# A nanobody interface on the helices of a DUF2624 domain-containing protein

A binder at this site on the DUF2624 domain-containing protein must cover hydrophobic side chains on neighbouring helices while accommodating the arginines, glutamines and tyrosines among them. Burying the former is generally favourable, but polar groups that lose their water need new partners.

The target sequence is: MILIQKIVLQRLNQITANDLLRYAKQYGVSLTSNQAAEVAKLMNGKNVNIFNDAERSRLLKQVEAITSKQTAQTVNDLFNQFTS

The starting nanobody (VHH) is: QLQLVETGGGLVKPGGSLRLSCVVSGFPADVGRMAWVRQAPGKELEWVSDIYAFAGLTYYADSVKGRFTISTDNAKNTLYLQMSSLKPEDTAVYYCARLEVKGGEARYYWGQGTQVTVSS

All structures and outcomes here are computational predictions, untested by experiment. Numbering is sequential along each chain and follows no antibody scheme. Each candidate carries changes to the binder and is compared with the parent sequence, the best design up to that point.

## CDR2 and the hydrophobic patch

The first candidate, F54L, replaces a CDR2 ring that rests against the target's Val8, Arg11, Leu12 and Phe82. Predicted affinity is far lower. The binder can no longer be placed reliably, which suggests that the patch needs the size and shape of a phenyl ring as well as its hydrophobicity.

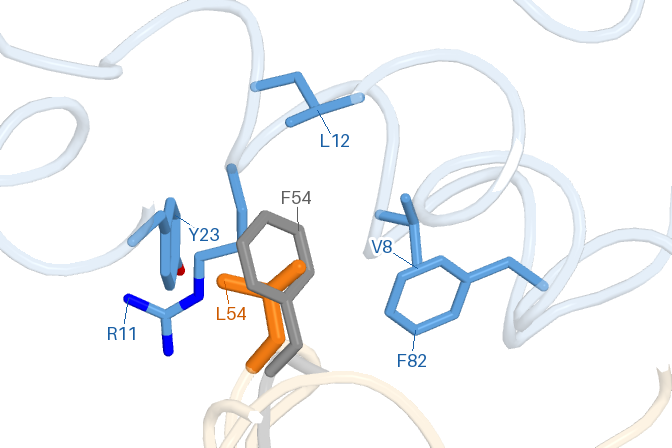
F54L beside target Val8, Arg11, Leu12, Tyr23 and Phe82, with the old side chain gray, the new one orange and target residues blue. The close-ups each come from a single predicted structure, whose polar contacts are dashed; only those that persist from model to model count as bonds in the text.

Y52F removes the hydroxyl from a CDR2 tyrosine lying on target Ile4, and the accompanying E100L replaces a CDR3 glutamate that grazes target Gln81. The pair is predicted to be advantageous and enters the parent sequence. Phe52 reaches target Val8 and Phe82 as well as Ile4, while Leu100 remains peripheral. Binder Ala55 leaves target Ile7, and binder Asn77 loses its hydrogen bond to target Gln26. A wholly nonpolar ring may settle better into the patch, although neither change is tested alone.

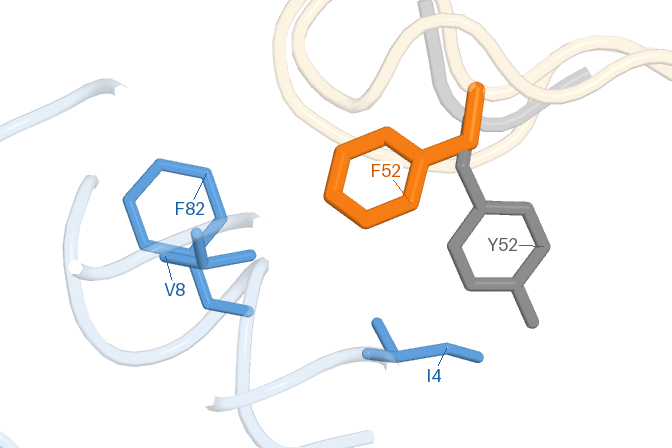
Y52F with target Ile4, Val8 and Phe82.

F52L exchanges that ring for leucine, together with L99D at a CDR3 position in marginal contact with target Gln81. This candidate has much lower predicted affinity. Leu52 retains only target Phe82, though binder Ala55 regains target Ile7. The reduced packing, the new charge or both could be responsible.

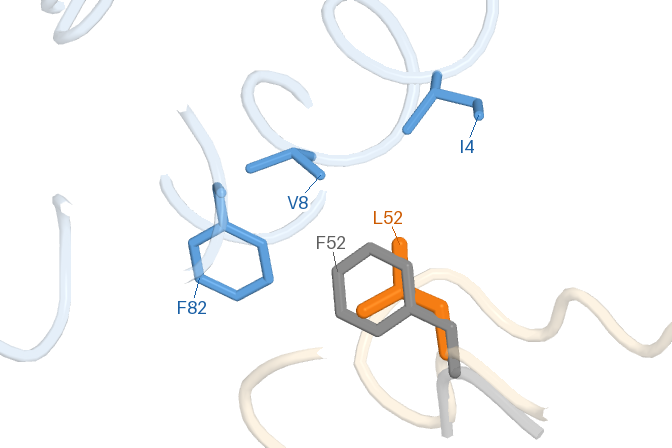
F52L with target Ile4, Val8 and Phe82.

## CDR1 and the polar rim

In CDR1, D30E lengthens an aspartate that forms a salt bridge with target Arg22 and both touches and hydrogen-bonds to target Tyr23. Predicted affinity is higher, and the change is kept. Glu30 preserves these interactions and adds a salt bridge to target Arg11, probably because the extra methylene brings the carboxylate within reach of both arginines. Elsewhere, binder Ala55 returns to target Ile7 and framework Asn74 leaves target Arg22.

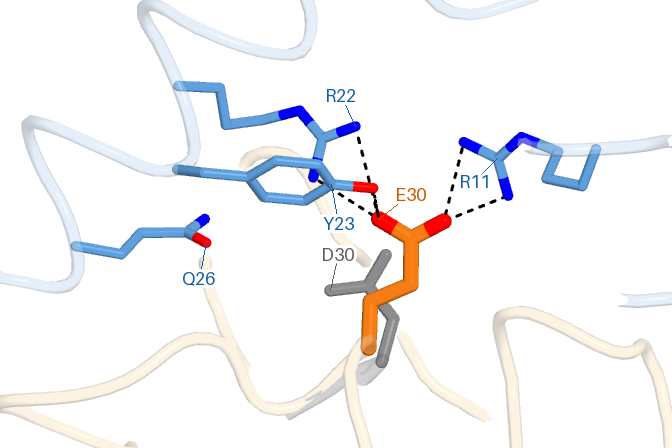
D30E among target Arg11, Arg22, Tyr23 and Gln26.

The next candidate combines E30N, which neutralizes and shortens this bridging residue, with A55V, which enlarges the CDR2 side chain on target Ile7. The combination is predicted to be severely damaging. Asn30 keeps only the hydrogen bond to target Tyr23, and binder Phe27 loses its backbone bond to target Gln26. Val55 adds target Val8 and binder Phe54 gains a backbone hydrogen bond to target Arg11, but the lost salt bridges plausibly outweigh these gains. A cost from the valine cannot be excluded.

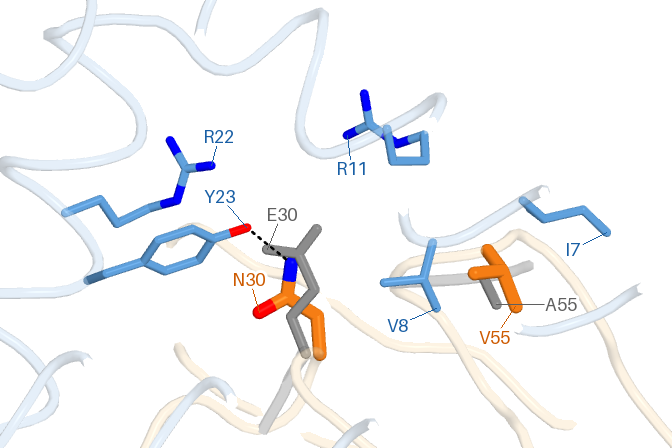
E30N and A55V with target Ile7, Val8, Arg11, Arg22 and Tyr23.

F27L alters the CDR1 residue whose backbone pairs with that of target Gln26. Predicted affinity falls sharply. No dependable complex emerges, and a backbone contact does not explain why the side chain should matter so much.

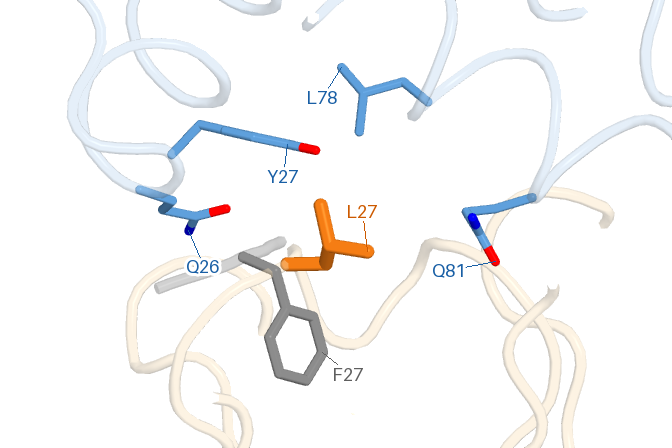
F27L near target Gln26, Tyr27, Leu78 and Gln81.

## CDR3 and the neighbouring loops

K102R replaces a CDR3 lysine that only brushes target Asp77. The change is predicted to be advantageous and is carried forward. Arg102 hydrogen-bonds to target Tyr27, perhaps because its guanidinium reaches farther and offers more donors. CDR1 also fits more closely: binder Phe27 now meets target Leu78 and Gln81, and binder Pro28 meets the same leucine.

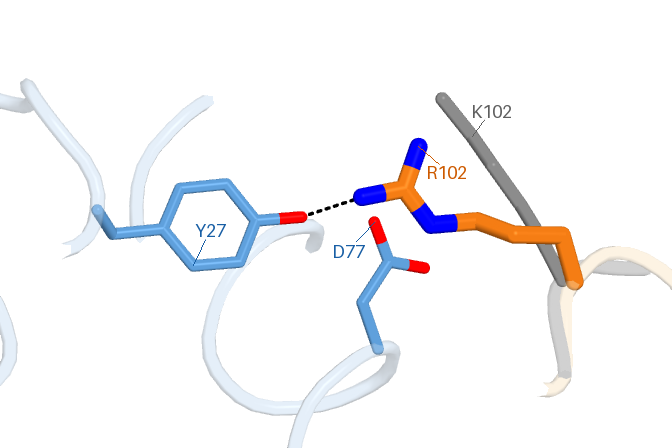
K102R with target Tyr27 and Asp77.

F54H and Y59T arrive together in CDR2. Phe54 by now touches target Ile15 and Tyr23 besides its original partners, whereas Tyr59 scarcely reaches target Ile4. Predicted affinity is much lower, with no reliable binding geometry. A smaller, polar imidazole probably suits the hydrophobic pocket poorly, though the threonine may contribute.

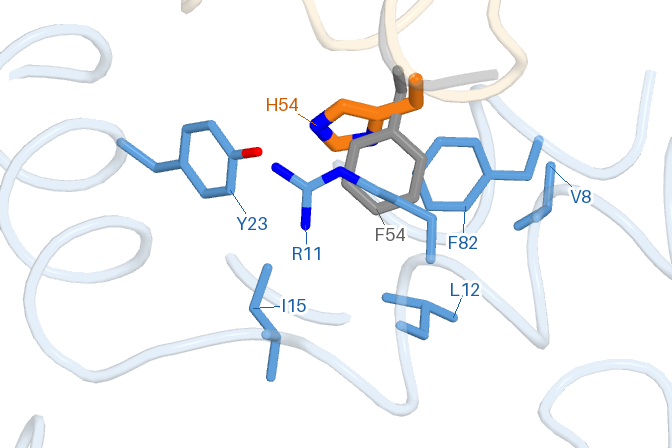
F54H laid onto the parent's pose, with target Val8, Arg11, Leu12, Ile15, Tyr23 and Phe82.

V101E puts a charge on a CDR3 residue that lies against target Ser84 and makes a backbone hydrogen bond to target Gln81. Predicted affinity is lower. Glu101 keeps the bond but loses the serine contact, and the recently gained CDR1 packing on target Leu78 and Gln81 disappears. A new backbone bond from binder Gly103 to target Asp77 apparently does not compensate.

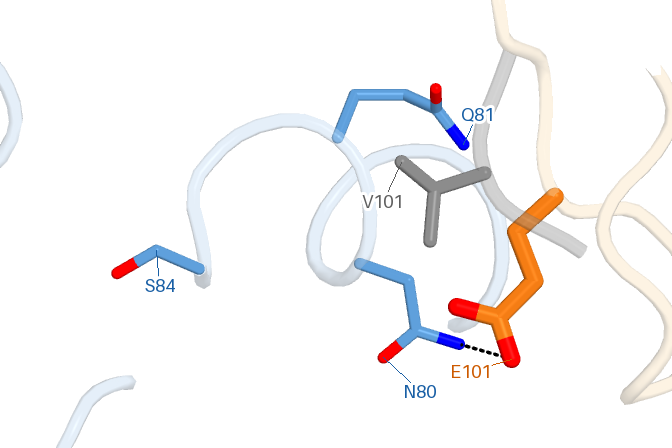
V101E with target Asn80, Gln81 and Ser84.

R33W in CDR1 and L100Q in CDR3 change residues at the fringe of the site, near target Ile4 and Gln81 respectively. Together they are predicted to be highly damaging, and the binder's placement becomes uncertain. Such faint contacts do not account for this, although a bulky tryptophan might disturb the binder's own loops.

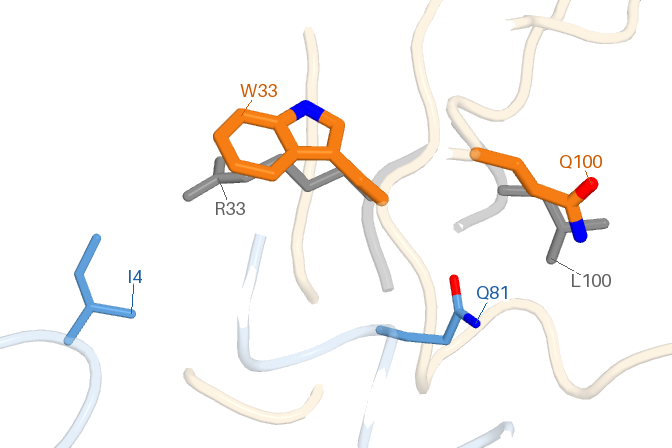
R33W and L100Q superimposed on the parent's pose, with target Ile4 and Gln81.

F54Y adds a hydroxyl to the ring in the hydrophobic pocket, while V101I enlarges the valine beside target Ser84. The result is a large drop in predicted affinity. Tyr54 gains a backbone hydrogen bond to target Arg11 but loses target Ile15 and Tyr23, and Ile101 trades target Ser84 for Asn80. Binder Phe27 also lifts away from target Tyr27, Leu78 and Gln81. Looser packing is the likely cause, but this candidate cannot separate the two changes.

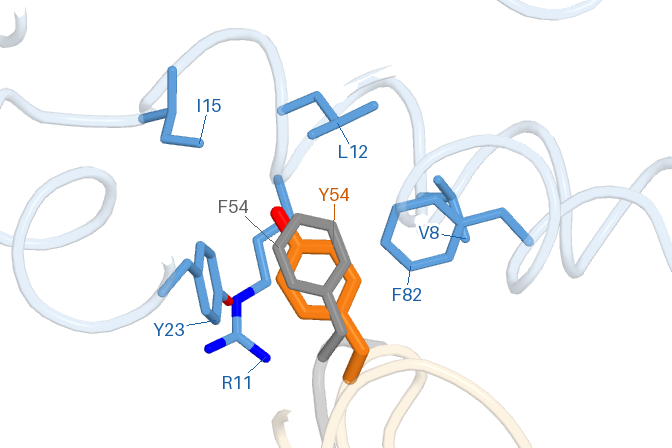
F54Y with target Val8, Arg11, Leu12, Ile15, Tyr23 and Phe82.

## CDR1 and the adjoining pocket

F27Q substitutes an amide for the binder ring that lies across target Tyr27, Leu78 and Gln81. It is predicted to be tolerated, with affinity about the same, and the parent sequence stays as it is. Gln27 retains the backbone bond to target Gln26 and the contact with target Tyr27. These may suffice, even though binder Pro28 loses target Leu78 and binder Phe54 loses target Ile15 and Tyr23.

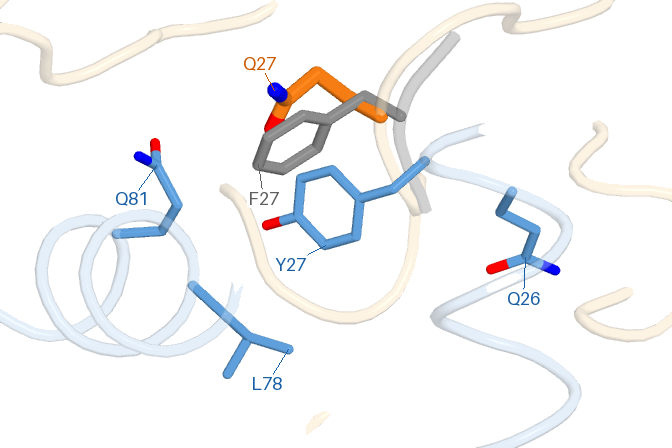
F27Q with target Gln26, Tyr27, Leu78 and Gln81.

E30D shortens the glutamate spanning target Arg11 and Arg22, restoring the starting residue. Predicted affinity is far lower. Asp30 holds target Arg22 and Tyr23 but no longer reaches Arg11, while framework Asn74 regains its contact with Arg22. Since the charge is unchanged, the result supports the inference that length matters here.

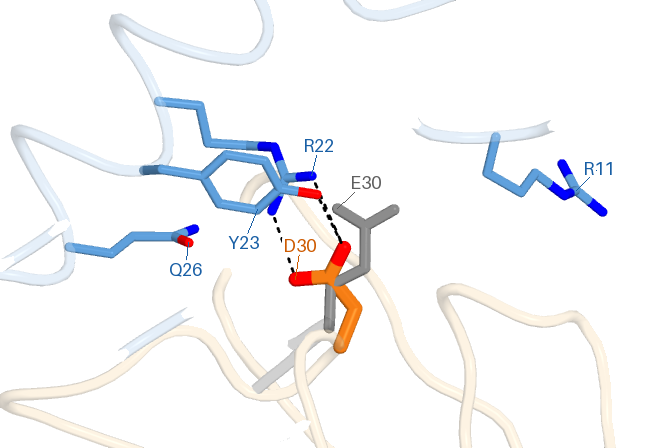
E30D among target Arg11, Arg22, Tyr23 and Gln26.

F27S places a small polar residue where the binder's ring covers target Tyr27, Leu78 and Gln81. The change is predicted to be strongly damaging. Ser27 hardly contacts target Gln26 and Tyr27, and the backbone bond is gone. Binder Pro28 and Phe54 also lose target Leu78 and Ile15, respectively. As glutamine serves here and leucine and serine do not, side-chain reach and shape may matter more than hydrophobicity in seating the loop.

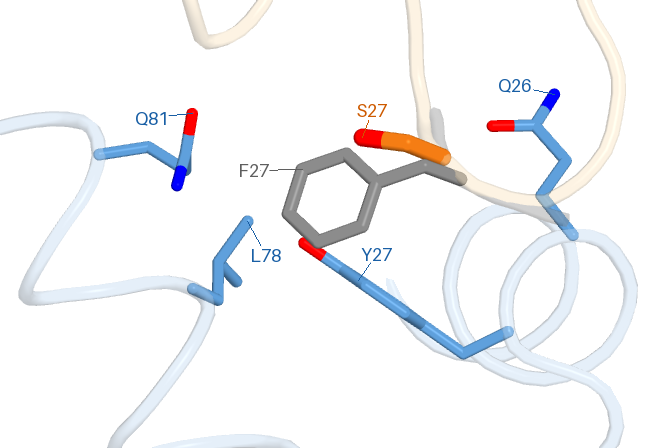
F27S with target Gln26, Tyr27, Leu78 and Gln81.

V31F enlarges a CDR1 valine nestled among target Tyr23, Leu78, Gln81 and Phe82. Predicted affinity drops steeply. Phe31 loses the glutamine contact, and binder Phe54 parts from target Tyr23. The ring probably crowds a space better filled by valine.

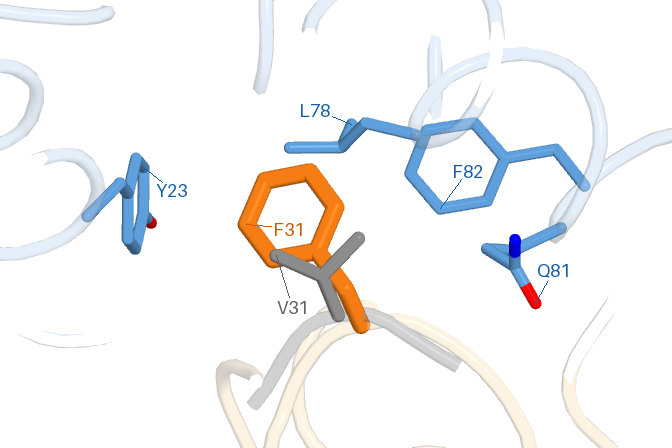
V31F with target Tyr23, Leu78, Gln81 and Phe82.

F54Y on its own modifies the ring surrounded by target Val8, Arg11, Leu12, Ile15, Tyr23 and Phe82. Predicted affinity is much lower. Tyr54 again gains the backbone bond to target Arg11 and loses Ile15 and Tyr23, while binder Phe27 and Pro28 leave target Leu78. Similar contacts are lost harmlessly with F27Q, so the penalty may come instead from burying a hydroxyl in a largely nonpolar pocket.

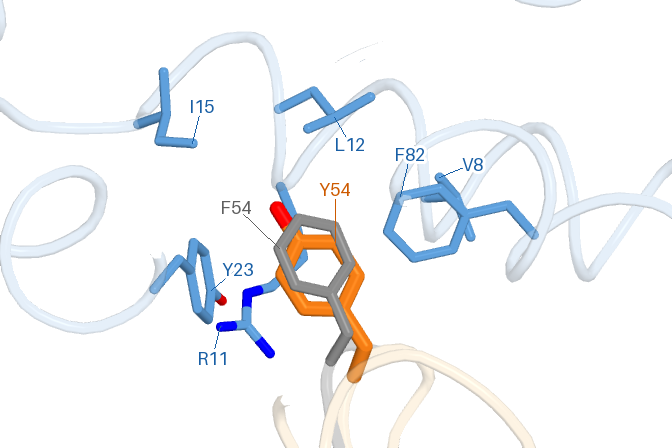
F54Y as a single change, with target Val8, Arg11, Leu12, Ile15, Tyr23 and Phe82.

## The interface as a whole

The best design carries D30E, Y52F, E100L and K102R. Its interface is modelled with confidence, and its predicted affinity is far higher than that of the starting nanobody.

Its sequence is: QLQLVETGGGLVKPGGSLRLSCVVSGFPAEVGRMAWVRQAPGKELEWVSDIFAFAGLTYYADSVKGRFTISTDNAKNTLYLQMSSLKPEDTAVYYCARLLVRGGEARYYWGQGTQVTVSS

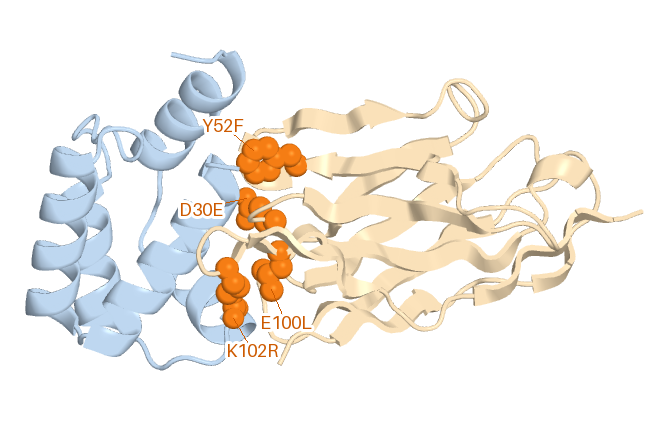
The final complex, with the target pale blue, the binder pale orange and the side chains that differ from the start as orange spheres.

The predictions favor a binder that covers the hydrophobic patch with phenylalanine at position 54 and, on the evidence of paired changes, at position 52. In CDR1 they favor a compact valine at 31 and a glutamate at 30, long enough to bridge target Arg11 and Arg22. Position 27 accepts phenylalanine or glutamine, both of which preserve the backbone bond to target Gln26. In CDR3, valine at 101 is preferred to glutamate, and arginine at 102 supplies a hydrogen bond to target Tyr27. The clearest changes to avoid, by the same predictions, are leucine or tyrosine at 54, a shorter side chain at 30, an aromatic ring at 31, and leucine or serine at 27.